Engineer: The target is a DUF6547 family protein from Verrucomicrobiota.

Target sequence: MSTPLQLYKKLLDGLVSIRTDVLGMWIRDRGWPELPENQKFNELLAQLTPEQREVVADIAAQARDGGIHDALVHLHDQICIDGLRLVQNGIELPVEPFDTQLYWDWTARCLGADWPDEQPQTTHLDGNSTRHEQMVDAVPKD

Starting binder sequence: MTLRELAEEKANEFPEFKLLVKMFAKGQLSREQFLRKLKMFIEMQAKTGLPEGYLKELEKLEEEIKENWEEFKEWVREKR

In silico complex, binder last:
Amino acid sequence: MSTPLQLYKKLLDGLVSIRTDVLGMWIRDRGWPELPENQKFNELLAQLTPEQREVVADIAAQARDGGIHDALVHLHDQICIDGLRLVQNGIELPVEPFDTQLYWDWTARCLGADWPDEQPQTTHLDGNSTRHEQMVDAVPKD
Amino acid sequence: MTLRELAEEKANEFPEFKLLVKMFAKGQLSREQFLRKLKMFIEMQAKTGLPEGYLKELEKLEEEIKENWEEFKEWVREKR
């Protein structure tokens, strides 16, 4: 049986995993499935160079990340302001277990940062703020 | 631009900042907790590539809130 903190981590890591998506592969390589409603997309792709397809795929990935971001901010608002609680199999997920927003934790995980309680050493001690800063600082932008 | 105008603008532009304001307005955050979360929000925006011009506006917002805390509290009270 998973602990509340484990369920929180799995929720956010699950949302990280959905970023690896078929749409980017369609844009870069395969095209959309061959259906009448997709013909215009495939006609456009046929006119693009591989470099241009990379740009379009990057734009699509940013739009998808933006959608996840907006959903997480909204969900966190409902949790903090309107009393919404997430429950899985009768177990209530913690609210801000790292004193961070859902979006911040998701973003840090997208960029490869470890969970604050799984990092060697710097998990001292007296402050949730120490954990926040380490997650944010540990995630460089590429 | 006044503190009030800047705060209003950024609350409309950044749902994350608007949420921090709501949390403060409901008594969920002390001044110290609010400012810590605001700093973390700005640092996250920097790490995720917010363009420099927007980042500087957020940094100005942080500075203005810190320097004009009583005016900021009044603005928050008016938003209720």

Analyst: All the structures and binding outcomes here are computational predictions, and none has been measured.

Engineer: Does combining Leu19Asn, Glu43Ile and Gln45Met reduce the binder's affinity for the target?

Analyst: Yes, predicted affinity falls sharply. In the starting design, Leu19 on binder helix 2 rests against the target's His76, Asp77 and Ile81. On helix 3, Glu43 only grazes target Val136, and Gln45 has no lasting contact. The mutant cannot be placed reliably on the target. Trading a packed leucine for a polar asparagine is a plausible cause, though the mutations are not separated. The starting design remains the parent.

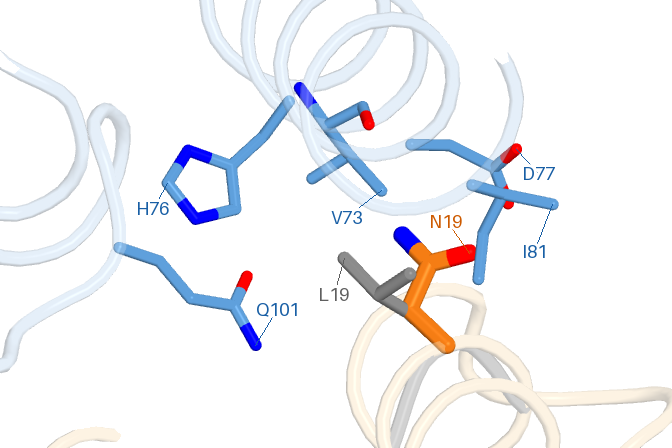
Leu19Asn is overlaid on the parent's pose near target His76, Asp77 and Ile81, with the old side chain gray, the new one orange and target residues blue. Throughout, dashed lines are the polar contacts of just the one model drawn; the description keeps to bonds found in a majority of the models.

Engineer: Is the Ala7Ile mutant an improvement over the parent?

Analyst: No, it is predicted to be on par. Position 7 lies on binder helix 1, where neither side chain keeps contact with the target. The pose shifts, but the added hydrophobic bulk brings no apparent benefit, so Ala7 stays.

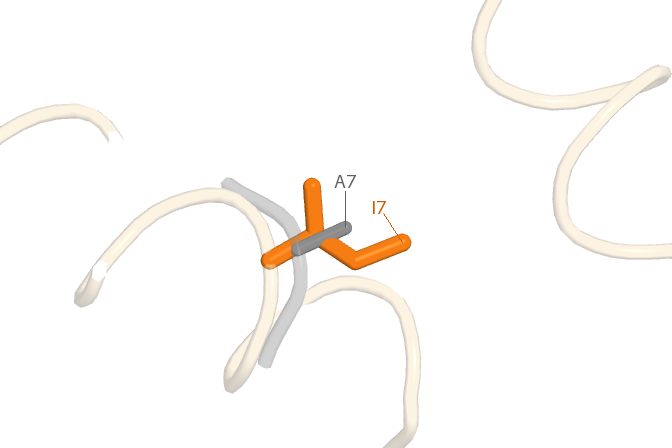
Ala7Ile is shown with no target residue near enough to draw.

Engineer: Does a mutant with Glu16Thr, Met40Asp and Lys47Ile gain or lose affinity?

Analyst: It gains predicted affinity and becomes the parent. On binder helix 2, Thr16 gives up glutamate's hydrogen bond to target His69, but still meets Val73 and adds Tyr103. On helix 3, Asp40 keeps methionine's packing against target Trp104, adds a backbone hydrogen bond with it, and hydrogen-bonds to His132. Binder Ile47 settles against target Val136 and Val139, a hydrophobic match, where lysine only brushed Lys141. Binder Met44 also reaches target Ala108. Any of the three mutations could contribute.

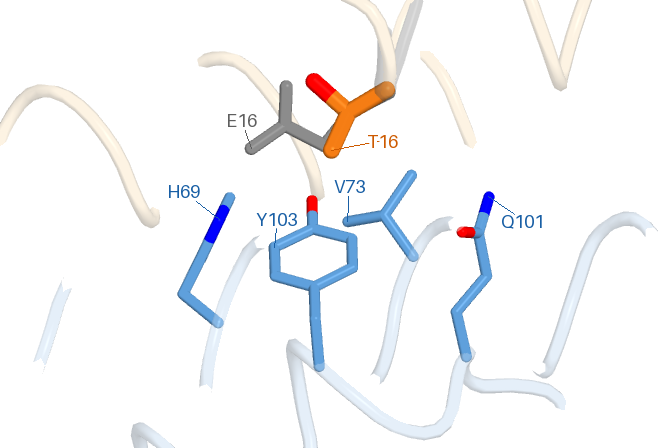
Glu16Thr is shown with target His69, Val73, Gln101 and Tyr103.

Engineer: Is the interaction likely to be reinforced by Lys26Arg, Phe41Tyr and Met44Gln?

Analyst: No, it is predicted to be badly undermined, and the parent stays. In the parent, Lys26 leans on target Ile81, Phe41 skims target Tyr103, and Met44 on helix 3 nestles against target Trp104, Thr107 and Ala108. No dependable pose emerges for the mutant. Glutamine's amide may suit that largely nonpolar patch poorly, but the other mutations could share the blame.

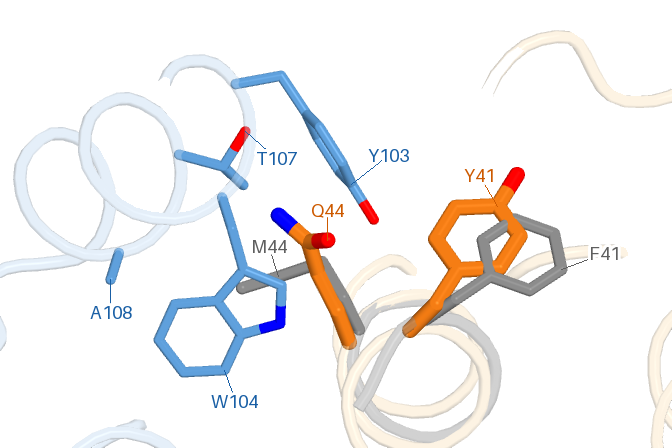
Met44Gln and Phe41Tyr are overlaid on the parent's pose beside target Tyr103, Trp104, Thr107 and Ala108.

Engineer: Is the Ile47Val mutant predicted to bind more strongly?

Analyst: No, its modelled binding is comparable. Isoleucine packs against target Val136 and Val139, while the shorter valine makes only glancing contact with Leu111, Met135 and Val139. That suggests close packing here is not essential. The parent keeps Ile47.

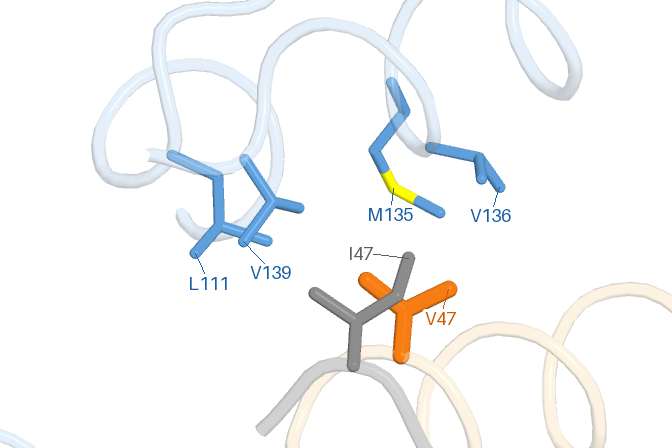
Ile47Val is shown with target Leu111, Met135, Val136 and Val139.

Engineer: Does Gln28Asn reduce the binder's affinity?

Analyst: No, predicted affinity increases, and this mutant becomes the parent. Position 28 sits in a binder loop, and both amides hydrogen-bond to the backbone of target Cys80. Elsewhere, binder Asp40 gains a salt bridge with target Arg131, while binder Arg36 packs against that same arginine despite their like charges. The shorter asparagine may hold its bond with less flexibility to lose, but the local contacts do not settle the reason.

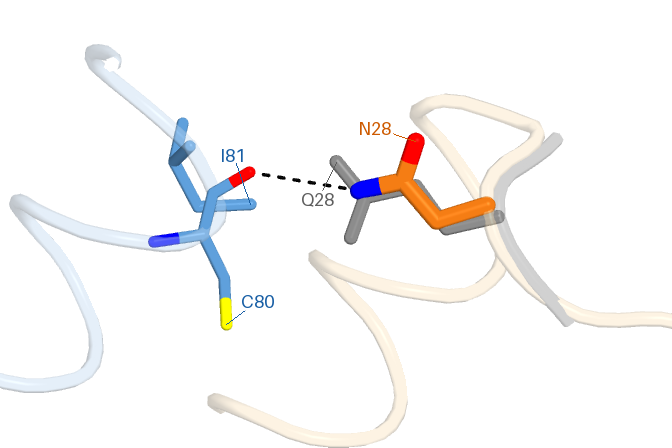
Gln28Asn is shown with target Cys80 and Ile81.

Engineer: Is the mutant with Leu35Glu, Met44Phe and Arg77Lys an improvement?

Analyst: No, it is a large step backward in predicted binding, and is dropped. Binder Leu35 on helix 3 and Arg77 on helix 5 have no stable target contacts, whereas Met44 fits against target Trp104, Thr107, Ala108 and Met135. The mutant's placement is uncertain. A rigid ring may not fit where flexible methionine does, although a new charge at position 35 could also disturb the binder itself.

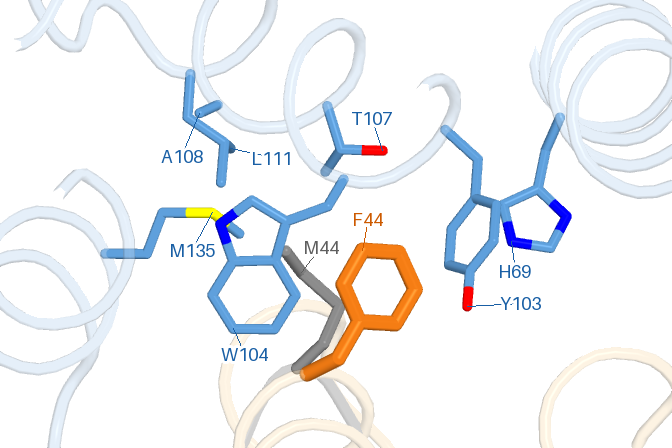
Met44Phe is shown with target residues including Trp104, Thr107, Ala108 and Met135.

Engineer: Explain whether Thr48Ile gains or loses affinity compared with the parent.

Analyst: It loses a great deal of predicted affinity, so Thr48 stays. Either side chain on binder helix 3 only brushes target Thr107 and Leu111, which does little to explain the drop. Farther away, binder Leu19 loses its packing with target Tyr103, and binder Lys22 with target Ile81, so the effect may be indirect.

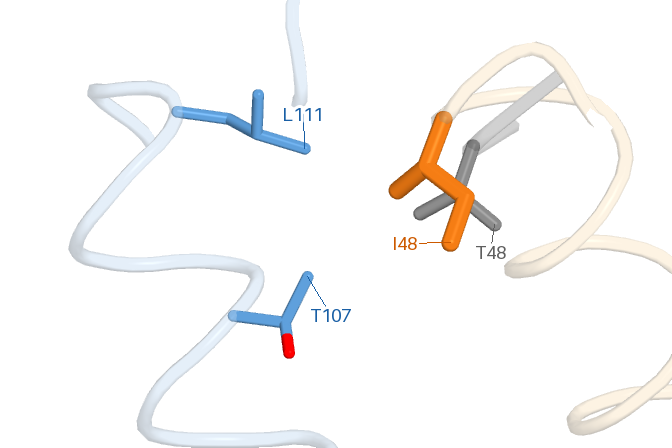
Thr48Ile is shown with target Thr107 and Leu111.

Engineer: Is Leu20Lys likely to reinforce the interaction?

Analyst: No, the predicted interaction is far weaker, and Leu20 is retained. This leucine on binder helix 2 makes only light contact with target Gln101 and Tyr103, yet the mutant has no trustworthy pose. Lysine may bring a charge into a sheltered spot or upset the packing of the binder's own helices.

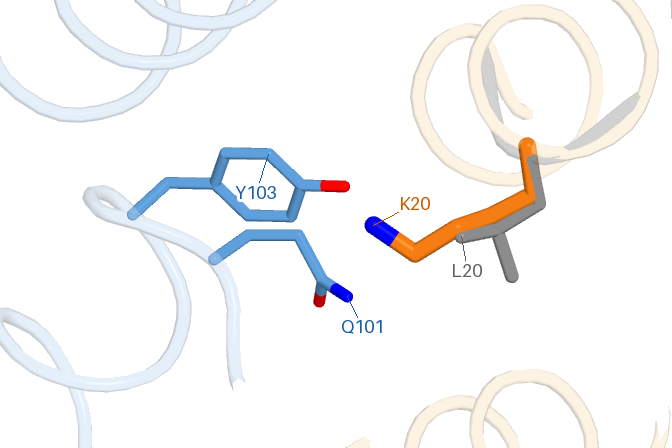
Leu20Lys is overlaid on the parent's pose near target Gln101 and Tyr103.

Engineer: Is a mutant with Thr16Asp, Arg36Lys and Asp40Gln predicted to bind more strongly?

Analyst: No, it is expected to bind much more weakly, so the parent stands. Binder Asp16 keeps threonine's contact with target Tyr103 and adds hydrogen bonds with Gln101 and Trp104. On helix 3, Lys36 preserves the salt bridge to target Asp99. Neutral Gln40 still lies against target Trp104, but loses the backbone hydrogen bond there and the salt bridge to Arg131. The pose shifts, and binder Met44 leaves target Ala108. These losses may outweigh the new bonds, though no single mutation can be blamed.

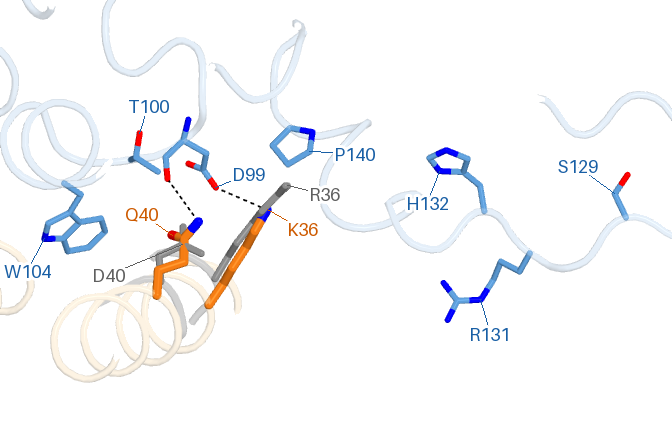
Asp40Gln and Arg36Lys are shown with target residues including Asp99, Trp104 and Arg131.

Engineer: Does Lys22His reduce affinity for the target?

Analyst: Yes, computed affinity drops steeply. Lys22 on binder helix 2 forms a salt bridge with target Asp77 and lies along Ile81. Histidine keeps the packing but offers Asp77 only a hydrogen bond. Since histidine is shorter and mostly neutral, the likely lesson is that this aspartate favors a positive partner. Lys22 stays.

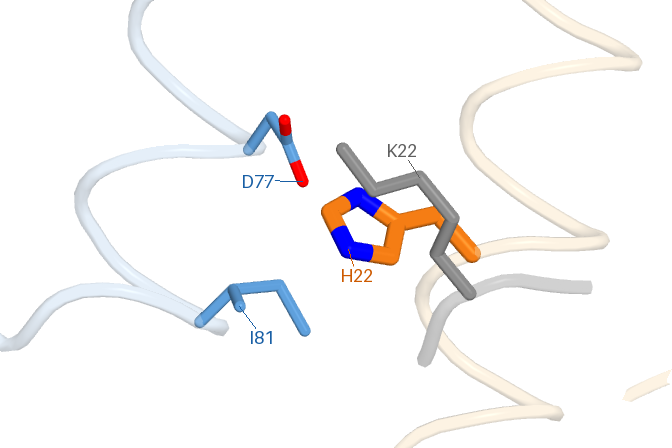
Lys22His is shown with target Asp77 and Ile81.

Engineer: Do Met23Arg and Glu43Leu together improve on the parent?

Analyst: Yes, predicted binding improves, and both are carried forward. On binder helix 2, Arg23 keeps methionine's contact with target Cys80 and adds a salt bridge to Glu96, as suits a long chain with a charged tip. Binder position 43 stays peripheral, grazing target Trp104 instead of Val136. Binder Lys22 gains packing with target Asp77, while Leu19 loses it with target His76. The new salt bridge is an appealing explanation, but neither mutation is seen alone.

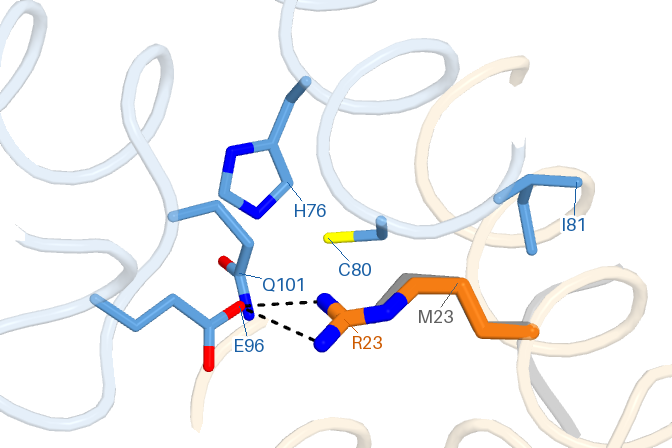
Met23Arg is shown near target Cys80, Ile81 and Glu96, with the old binder overlaid on the new pose.

Engineer: Does Met44Val gain or lose affinity relative to this parent?

Analyst: It loses heavily in predicted affinity, so Met44 stays. Valine keeps contact with target Trp104 and Thr107 but trades Ala108 for Tyr103. The pose shifts, and although binder helix 3 picks up contacts with target His132, Met135 and Val139, binder Asn28 loses its hydrogen bond to target Cys80. Methionine's long, flexible, nonpolar chain seems to seat the binder, which also fits the glutamine and phenylalanine mutants.

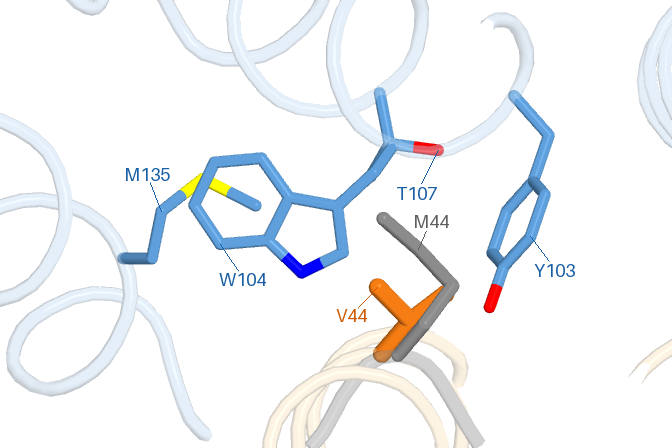
Met44Val is shown near target Tyr103, Trp104, Thr107 and Met135, with the old binder overlaid on the new pose.

Engineer: Is the interaction likely to be reinforced by Thr16Ile?

Analyst: No, it is predicted to be severely undermined, and Thr16 is kept. In the parent, threonine rests on target Tyr103. Isoleucine retains that contact and adds His69 and Val73, while binder Arg23 gains target Ile81. These contacts do not explain the loss, and they show that more packing need not mean better predicted binding.

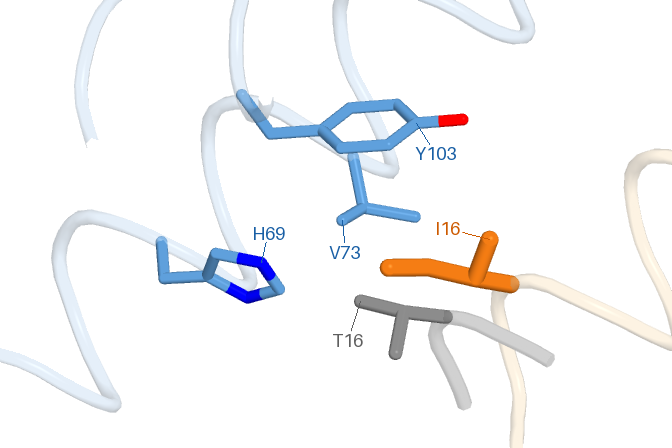
Thr16Ile is shown with target His69, Val73 and Tyr103.

Engineer: Is the mutant with Lys37Gly and Met44Lys predicted to bind more strongly?

Analyst: No, its modelled binding is far weaker, and the parent is unchanged. Lys37 on binder helix 3 forms salt bridges with target Glu96 and Asp99 and hydrogen-bonds to the Asp99 backbone. Glycine has no side chain to do this and tends to destabilize helices. Lysine at binder position 44 would bring a charge to target Trp104, Thr107 and Ala108. Either could explain why the mutant finds no reliable pose.

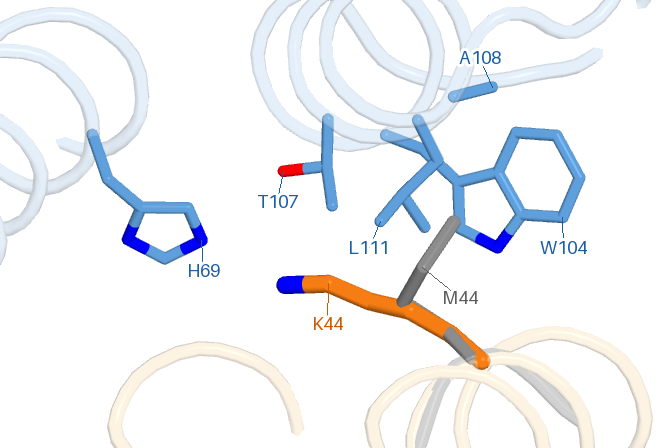
Met44Lys is overlaid on the parent's pose near target Trp104, Thr107 and Ala108.

Engineer: Does combining Arg23Phe, Arg31Lys and Lys37His reduce affinity?

Analyst: Yes, predicted affinity decreases greatly, so none is kept. Binder Arg31 on helix 3 has no persistent target contact, but Arg23 and Lys37 both pair with target Glu96, and Lys37 also with target Asp99. The mutant cannot be positioned with confidence. Removing both positive charges facing this acidic loop is a plausible cause, though their separate effects are unknown.

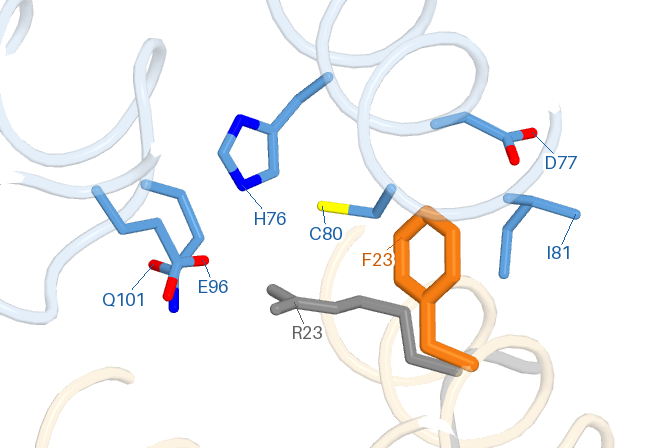
Arg23Phe is overlaid on the parent's pose near target Cys80, Ile81 and Glu96.

Engineer: Is the Lys73Phe mutant an improvement over the parent?

Analyst: No, predicted binding is about level. Position 73 is on binder helix 5, and neither residue holds a contact with the target, which probably explains why so different a side chain matters so little. Lys73 stays.

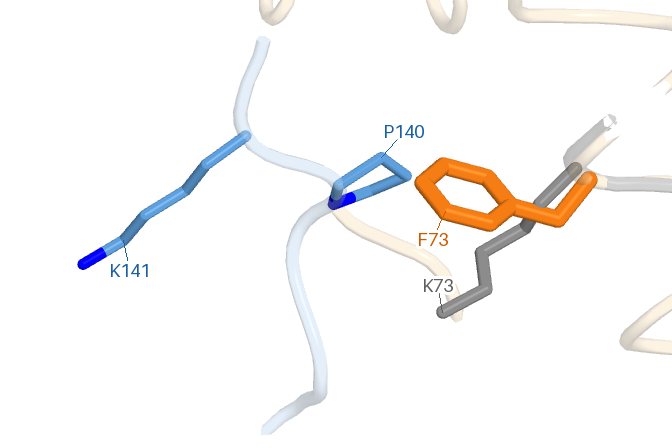
Lys73Phe is shown with target Pro140 and Lys141.

Engineer: Which design comes out best overall?

Analyst: The current parent, carrying Glu16Thr, Met23Arg, Gln28Asn, Met40Asp, Glu43Leu and Lys47Ile. It is predicted to bind far better than the starting design, with a confidently modelled interface.

Final sequence: MTLRELAEEKANEFPTFKLLVKRFAKGNLSREQFLRKLKDFILMQAITGLPEGYLKELEKLEEEIKENWEEFKEWVREKR

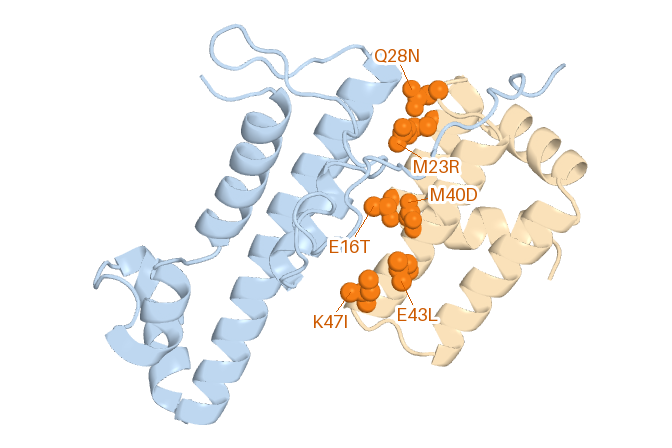
The whole final complex is shown with the target pale blue, the binder pale orange and the side chains that differ from the start as orange spheres.

Engineer: What does this target want from a binder?

Analyst: The predictions favor long, positive side chains facing its acidic residues: binder Lys22 against target Asp77, and binder Arg23, Arg36 and Lys37 against the target loop bearing Glu96 and Asp99. Of these, only Lys22 is tested by a lone mutation. They also favor a flexible, nonpolar methionine at binder position 44, against target Trp104, Thr107 and Ala108.

Short polar residues suit the surrounding positions, with binder Thr16 on target Tyr103, Asn28 bonded to the backbone of target Cys80, and Asp40 on target Trp104. Binder Leu19 and Lys26 add packing against target Asp77 and Ile81. Binder Ile47 meets target Leu111, and valine appears to serve about as well.

The predictions argue against valine at binder position 44, histidine at 22, lysine at 20, and isoleucine at 16 or 48. Less directly, the combined mutants warn against a polar residue at 19, a polar or aromatic one at 44, and removing the positive charges at 23 and 37. Added hydrophobic bulk at 7 or 73, away from the steady contacts, brings no predicted gain.